How does an antibody grip a surface that mixes acidic helices with a loop of small residues? Carboxylates are costly to bury without polar partners, and the loop offers little besides backbone. That is the problem at this site on a carrier domain-containing protein from Alteromonadales.

Target: MADFKEVYEEIVELILELKDFEEEDISAGMSFEELSLDSLDFIEMQVSMKKKFQVVIKPEVFESGEISTLSQMCDYVVSLQEEAVA

Starting antibody Fv: VH: QVQLVQSGAEVKKPGASVKVSCKASGYLFTSQPIGWFRQAPGQGLEWIGDIDPEDGETNYNEIFKGKATMTADTSTNTAYMELSSLRSEDTAVYYCSRALSSGVFGYWGQGTLVTVSS VL: DIQMTQRPDSLSASVGDRVTMSCKSSQSLFDSEYNDNALTWYQQKPGQPPKLLIYWASARYSGVPDRFSGSGSGTDFTFTISSLQPEDIATYYCQNNLQLPLTFGQGTKVEIK

Folding the sequences together gives this model.
């Protein structure tokens, strides 16, 4: 079961693949807007999280704005793993 | 939804011990550490320590070593904190909390008032 | 140990006012692993447990109204309520979560005039 750190590292790696950032430009408190993430990037995150952590993220999570930062995303993925096992 | 339900208030004499329980539900108990915190009347928050229920590994604030003992029972999804050799200055509300991420606590029990008086 | 100092100890303001408070740490809270500051803000209303509002100095926790914000870096941090509401009567605590022991500021009590 992945913890916050493991999820964070995978999402940062994905952002580096999808966007023109250096690793030092990304910080845990950054918003999706600051990361310049768009709807295609959110789809890539959904696919990556399902592949790497076996969690299914519903698109409305991003649309509602309740999950809008890198840290919130990591917390959410960790929580989905906990719900699936519990 | 994550819930942490603590045992009820305690009144103790100096020199006694007390064991506060924290029953977790709504998540996999072994997935995140449980932190314990103290708040004396009218005062701020102090971190006592935390415990990883998966392996029982603990971190204690140095000022609580020898005073507090934390344990976790994965069969009942319950964390415990025992305070020994109680003194009047141990009178406080004690909270358990589940970590959201390292050192960040997003889910809190309701608190347990421990009163130490002669 | 990292000491956390909050200013002011208390304040009183009217509904709708912009409220700010400071938190200073005795050493930098910058976490190079996350390229951010390990500084957390909690709200505690009378008779209630603390409630997480902000972590990483500026990231709002899910469900926290956007009138609550945090800023700052290194050793100097600010928490702001953009338009004070009656339900915001509480004590606000900053917390170091860079290293053990976890330490809190003494709190800033917010009251309504």
């Amino acid at each position: 079961m992945a913890d916050f750190k493991e999820v964070y590292e995978e999402i940062v790696e994905l952002i580096l693949e999808l966007k023109d950032f250096e690793e030092e430009d990304i910080s845990a408190g950054m918003s999706f807007e600051e990361l310049s993430l768009d709807s295609l990037d959110f789809i890539e995150m959904q696919v990556s999280m399902k592949k790497k952590f076996q969690v299914v993220i519903k698109p409305e999570v991003f649309e509602s704005g309740e999950i809008s930062t890198l840290s919130q995303m990591c917390d959410y993925v960790v929580s989905l793993q906990e719900e699936a096992v519990a | 939804q994550v819930q942490l339900v603590q045992s009820g208030a305690e009144v103790k004499k100096p020199g006694a011990s007390v064991k506060v329980s924290c029953k977790a539900s709504g998540y996999l108990f072994t997935s995140q550490p449980i932190g314990w915190f103290r708040q004396a009347p009218g005062q701020g928050l102090e971190w006592i320590g935390d415990i990883d229920p998966e392996d029982g590994e603990t971190n204690y604030n140095e000022i609580f070593k020898g005073k507090a003992t934390m344990t976790a029972d994965t069969s009942t999804n319950t964390a415990y904190m025992e305070l020994s050799s109680l003194r009047s200055e141990d009178t406080a509300v004690y909270y358990c909390s589940r970590a959201l991420s390292s050192g960040v606590f997003g889910y809190w029990g309701q608190g347990t008032l421990v009163t130490v008086s002669s | 140990d990292i000491q956390m100092t909050q200013r002011p100890d208390s304040l009183s303001a009217s509904v709708g006012d912009r409220v700010t408070m400071s938190c200073k740490s005795s050493q930098s809270l910058f976490d190079s692993e996350y390229n951010d500051n390990a500084l957390t803000w909690y709200q505690q209303k009378p008779g209630q447990p603390p409630k997480l509002l902000i972590y990483w100095a500026s990231a709002r926790y899910s469900g926290v109204p956007d009138r609550f914000s945090g800023s700052g870096s290194g050793t100097d941090f600010t928490f702001t309520i953009s338009s004070l509401q009656p339900e915001d009567i509480a004590t606000y605590y900053c917390q170091n979560n860079l290293q053990l022991p976890l330490t809190f500021g003494q709190g800033t009590k917010v009251e309504i005039k």

All structures and outcomes here are computed, with designs judged at their predicted interfaces and nothing measured. H: and L: mark the antibody's heavy and light chains, target residues have no prefix, and numbering is sequential along each chain. Each mutant is made from the template, the best design so far.

## H:Val104 and L:Tyr61

What does H:V104L/L:Y61S do, given that H:Val104 has no steady target contact and L:Tyr61 only grazes Gln72?

Predicted affinity decreases sharply, and the starting design remains the template. The mutant cannot be placed reliably on the target, and the sparse original contacts do not explain why.

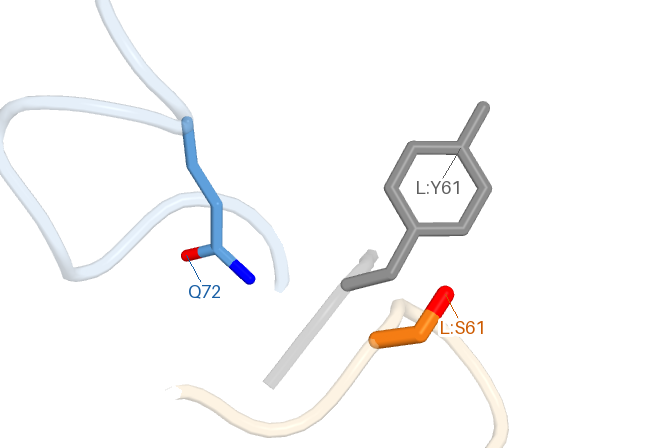
L:Y61S beside Gln72, with the old side chain gray, the new one orange and the target blue. Dashes in these pictures mark polar contacts in a single prediction; a bond that most other predictions lack is treated as absent in the text.

## L:Tyr34 and L:Trp56

L:Tyr34 in CDR-L1 lies against Phe4, Tyr8 and Ala28, and its backbone hydrogen-bonds to the last two. L:Trp56 in CDR-L2 covers Ala28 and Gly29 and bonds to Ser71. What follows from L:Y34G/L:W56L?

The mutant scores far below the template, with no dependable binding geometry. Removing both rings probably strips away the packing around Ala28, though their shares cannot be separated.

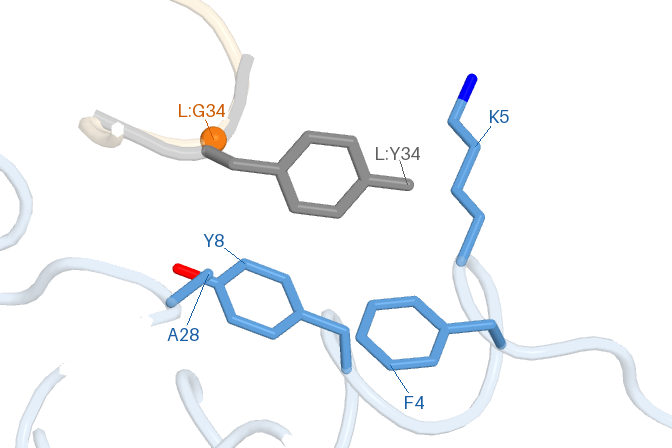
L:Y34G with Phe4, Lys5, Tyr8 and Ala28.

## H:Pro33 and L:Glu33

L:Glu33 forms a salt bridge with Lys5 but sits near the like-charged Glu9, while H:Pro33 makes no lasting contact. How does H:P33A/L:E33Y fare?

It is predicted to be neutral, so the template stays. L:Tyr33 rests against Lys5 and Glu9 and hydrogen-bonds to Glu9, and H:Tyr27 now meets Glu82. Relief of the repulsion may roughly offset the lost salt bridge.

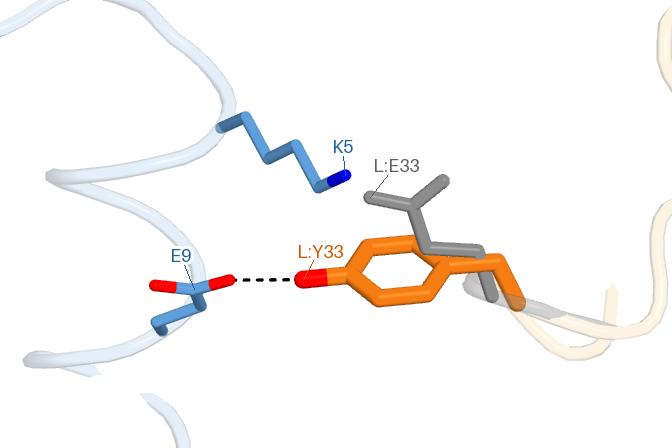
L:E33Y beside Lys5 and Glu9.

## L:Asp36 and L:Trp56

L:Asp36 hydrogen-bonds to Ser27 and the Gly29 backbone, on the same loop that L:Trp56 covers. What is the effect of L:D36N/L:W56L?

Computed binding goes down steeply, and no trustworthy complex emerges. Asparagine may accept those hydrogen bonds less well than a carboxylate, but L:W56L, present in an earlier large loss, could also be responsible.

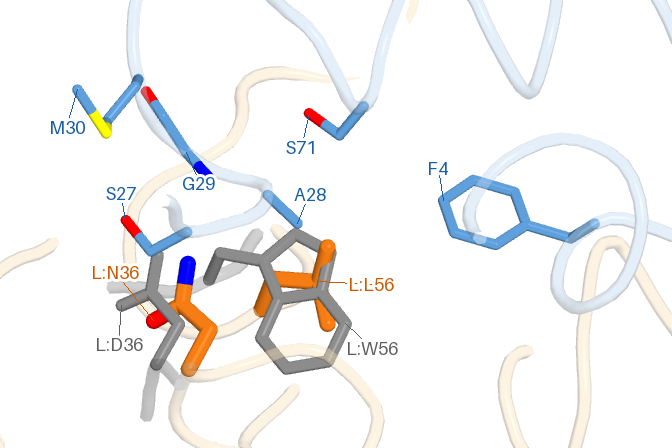
L:D36N/L:W56L with Phe4, Ser27 through Met30, and Ser71.

## L:Glu33 and L:Tyr55

The framework residue L:Tyr55 presses against Ser71 and Asp75, bonding to the former's backbone and to the latter. L:Glu33 still pairs with Lys5. What happens with L:E33Y/L:Y55I?

Predicted affinity increases, and this mutant becomes the template. L:Tyr33 again contacts Lys5 and bonds to Glu9, and H:Tyr27 meets Glu82. L:Ile55 only brushes Ser71 and Asp75, while H:Leu100 loses its packing against Asp75 and L:Trp56 its bond to Ser71. The earlier neutral result with L:E33Y hints that L:Y55I contributes, but neither is tested alone, and the contacts do not readily explain the gain.

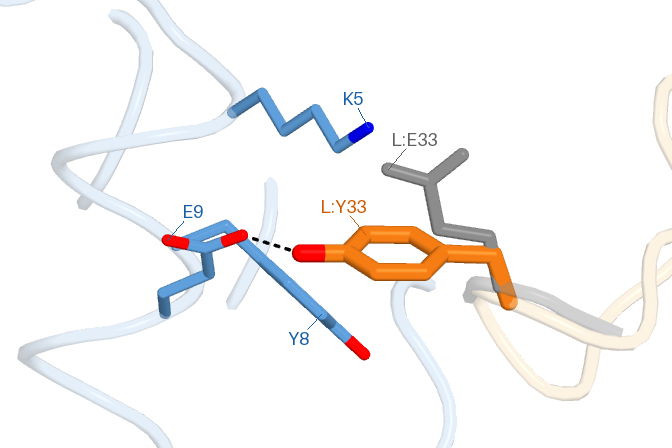
L:E33Y with Lys5, Tyr8 and Glu9.

## H:Leu28 and L:Asp36

With H:Leu28 touching Met1 and Val85, and L:Asp36 holding Ser27 and Gly29, what comes of H:L28V/L:D36Q?

The pair is predicted to be strongly deleterious and leaves the antibody's placement uncertain. Glutamine is uncharged and longer than aspartate, so it may fit the loop poorly, although the shorter valine could contribute.

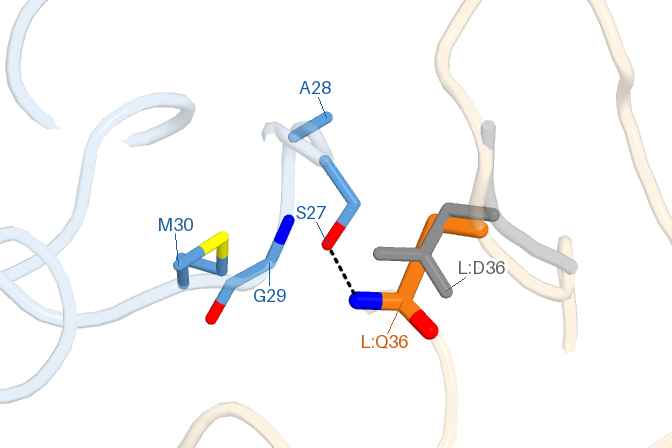
L:D36Q beside Ser27, Ala28, Gly29 and Met30.

## L:Tyr34 and L:Asp36

These neighbours together engage Phe4, Tyr8 and the stretch from Ser27 to Gly29. How does the interface respond to L:Y34L/L:D36M?

The mutant is predicted to bind far more weakly, and its contacts cannot be assigned with confidence. Methionine cannot reproduce aspartate's hydrogen bonds and leucine lacks tyrosine's flat face, so either could loosen the hold on the loop.

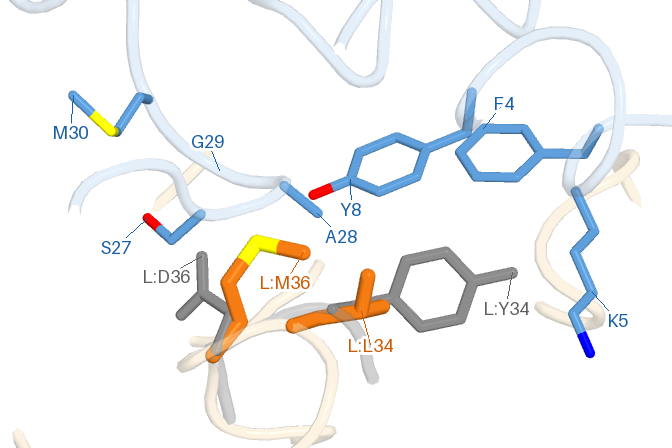
L:Y34L/L:D36M with Phe4, Lys5, Tyr8 and Ser27 through Met30.

## H:Leu100 and L:Asn35

H:Leu100 in CDR-H3 now only skims Phe4 and Asp75. L:Asn35 bonds to the backbones of Glu24 and Ile26 and lies against Ile26 and Ser27. What does H:L100Y/L:N35K change?

Computed binding goes down, and the template stands. H:Tyr100 gains a hydrogen bond to Asp75, but L:Lys35 touches Glu24 and Ser27 without a salt bridge, and L:Tyr33 loses its packing against Glu9. The lost backbone bonds plausibly outweigh the new bond.

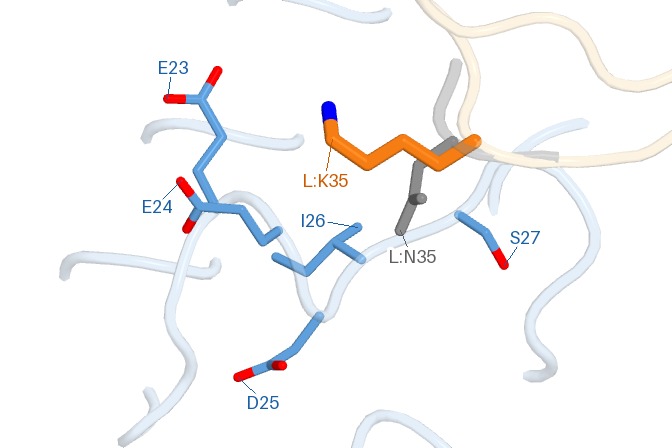
L:N35K beside the target segment from Glu23 to Ser27.

## H:Tyr27 and L:Tyr34

H:Tyr27 leans on Glu82, and L:Tyr34 on Phe4, Tyr8 and Ala28. Where does H:Y27M/L:Y34E land?

It scores far below the template and yields no convincing arrangement of the complex. Glutamate would bring negative charge into a largely nonpolar patch on an acidic protein, a likely penalty, though H:Y27M is not ruled out.

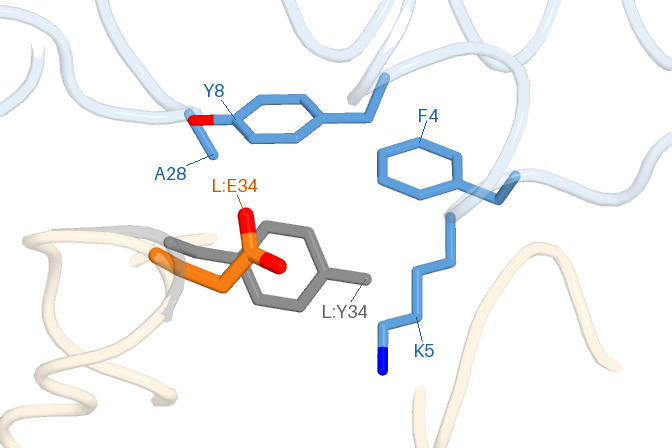
L:Y34E with Phe4, Lys5, Tyr8 and Ala28.

## H:Val104 and L:Gln99

Neither H:Val104 in CDR-H3 nor L:Gln99 in CDR-L3 touches the target consistently. What results from H:V104T/L:Q99N?

The mutant is predicted to bind more tightly, and both replacements join the template. Neither new residue makes a steady contact. Elsewhere, H:Gln32 gains a hydrogen bond to Glu82 and H:Ser101 bonds to Asp75 through both backbone and side chain, while H:Tyr27 and H:Leu28 lose their packing. The benefit is probably indirect, perhaps a shift in the heavy-chain loops, and cannot be assigned to either replacement.

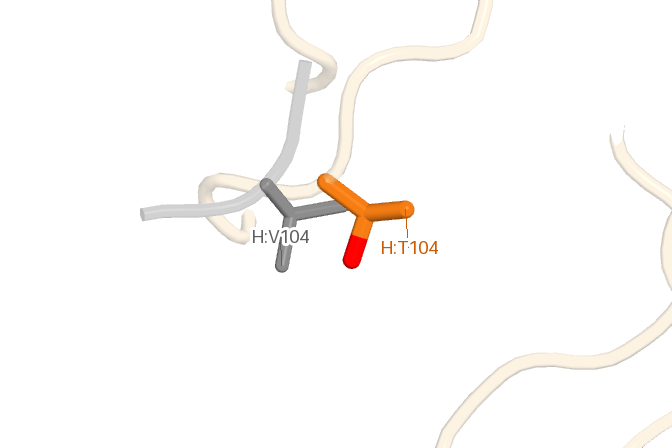
H:V104T, with no target residue near enough to be drawn.

## H:Leu28 and H:Arg98

In this template H:Leu28 hardly reaches Val85, and H:Arg98, originally salt-bridged to Glu82, only grazes it. What does H:L28G/H:R98I do?

Predicted affinity decreases. H:Gly28 lightly touches Ser79 and Gln81, and H:Ile98 has no stable contact. The light chain gains packing at Ser71 and Gln72, but H:Ser31 loses packing at Glu82, and the side-chain bonds from H:Gln32 to Glu82 and H:Ser101 to Asp75 disappear. One or both original residues may help position these polar contacts.

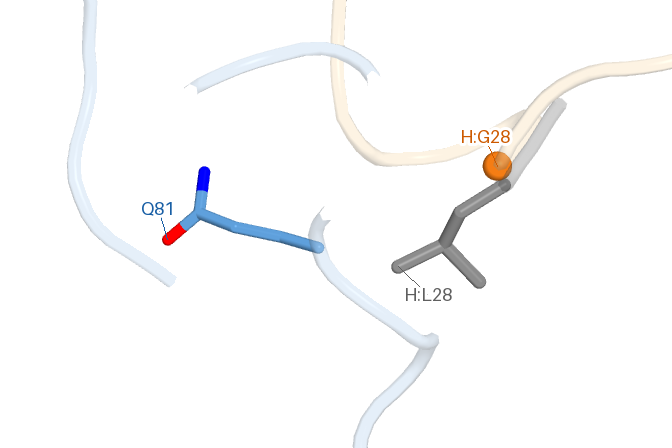
H:L28G near Gln81.

## L:Asn35 and L:Ala59

L:Asn35 bonds to the Glu24 and Ile26 backbones, and L:Ala59 sits against Gly29. How does L:N35V/L:A59H compare with the template?

It scores far below it. L:Val35 still touches Ser27 but has no side-chain group for hydrogen bonding. L:His59 trades Gly29 for packing and bonds with Thr69 and Gln72. As with lysine at L:35, losing the backbone bonds is a likely cost, though histidine's bulk may also matter.

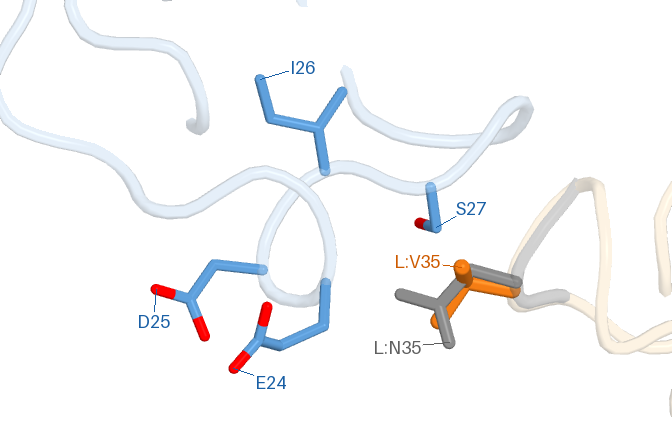
L:N35V with Glu24, Asp25, Ile26 and Ser27.

## H:Gln32 and L:Tyr34

Given that H:Gln32 bonds to Glu82 and L:Tyr34 spans Phe4, Tyr8 and Ala28, what follows from H:Q32Y/L:Y34V?

Computed binding goes down by a wide margin. H:Tyr32 keeps the bond to Glu82 and adds packing. L:Val34 retains Tyr8 and Ala28, with backbone bonds to both, but no longer reaches Phe4. That missing reach is the likelier cause, consistent with the large loss in every mutant lacking this tyrosine.

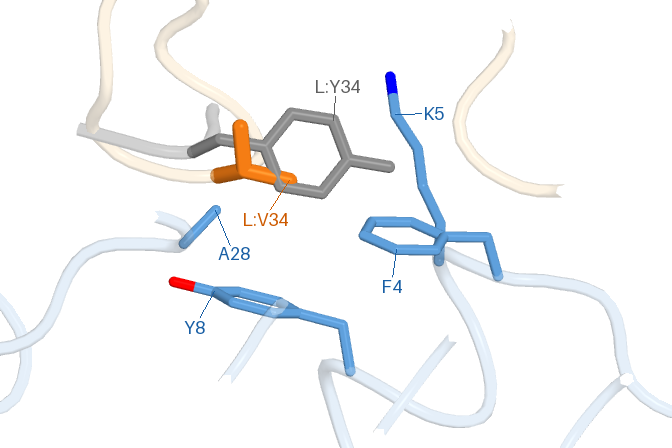
L:Y34V with Phe4, Lys5, Tyr8 and Ala28.

## H:Ser101 and H:Ser102

Both serines touch Phe4 and bond to Asp75 through their backbones. H:Ser101 adds a side-chain bond to Asp75 and contact with Val78. What is the result of H:S101R/H:S102P?

The pair is predicted to be deleterious. H:Arg101 keeps only Phe4, and H:Pro102, which has no backbone NH to donate, loses steady contact. The lost bonds to Asp75 apparently outweigh gains elsewhere, including a restored salt bridge between H:Arg98 and Glu82.

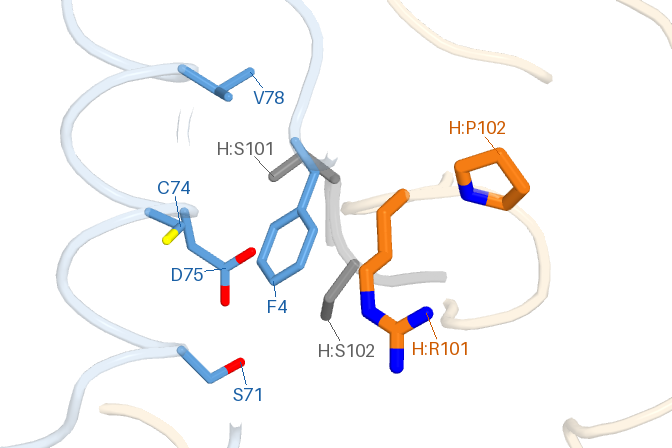
H:S101R/H:S102P with Phe4, Ser71, Cys74, Asp75 and Val78.

## H:Ser102 and L:Asp36

H:Ser102 engages Phe4 and Asp75, while L:Asp36 bonds to Ser27 and Gly29. How does H:S102F/L:D36G fare?

Predicted affinity decreases greatly, and the template is kept. H:Phe102 touches Phe4 without bonding to Asp75, and L:Gly36 has no lasting contact. H:Ser101 also loses Val78 and its backbone bond to Asp75, and L:Tyr33 its packing against Glu9. Weakening two polar anchors at once probably explains the size of the loss.

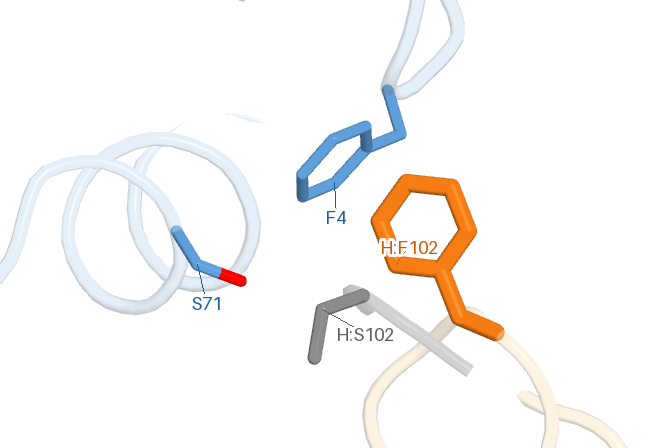
H:S102F near Phe4 and Ser71.

## The design and the site

Which design comes out best? It carries H:V104T/L:E33Y/L:Y55I/L:Q99N and is predicted to bind far more tightly than the start, with a confidently modelled interface.

Final design: VH: QVQLVQSGAEVKKPGASVKVSCKASGYLFTSQPIGWFRQAPGQGLEWIGDIDPEDGETNYNEIFKGKATMTADTSTNTAYMELSSLRSEDTAVYYCSRALSSGTFGYWGQGTLVTVSS VL: DIQMTQRPDSLSASVGDRVTMSCKSSQSLFDSYYNDNALTWYQQKPGQPPKLLIIWASARYSGVPDRFSGSGSGTDFTFTISSLQPEDIATYYCQNNLNLPLTFGQGTKVEIK

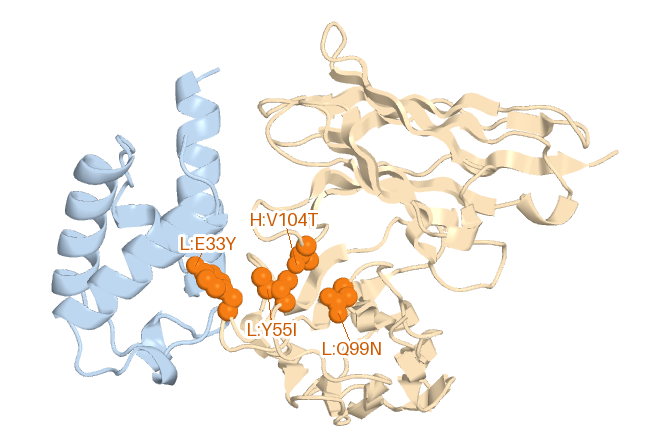
The final complex, with the target pale blue, the antibody pale orange and side chains that differ from the start as orange spheres.

What does this target want from a binder? Replacements always come in pairs here, so individual preferences are inferences. The predictions favor a CDR-L1 fitted closely to the target's loop: an aromatic L:Tyr34 reaching Phe4, Tyr8 and Ala28, the L:Asn35 amide bonding to backbone, and the short L:Asp36 carboxylate holding Ser27 and Gly29. Beside them, they favor a broad L:Trp56 over Ala28 and Gly29 and a small L:Ala59.

Along the acidic helix, the predictions favor neutral hydrogen-bond donors, with H:Ser101 and H:Ser102 at Asp75, and H:Ser31 and H:Gln32 at Glu82. They also favor L:Tyr33 paired with L:Ile55 and, away from direct contact, H:Thr104 paired with L:Asn99. They argue against removing the rings at L:34 and L:56, giving up the hydrogen bonds at L:35 and L:36, or putting bulk or proline in place of the CDR-H3 serines. Although the target is acidic, neither mutant that swaps a hydrogen-bonding residue for a positive one improves predicted binding.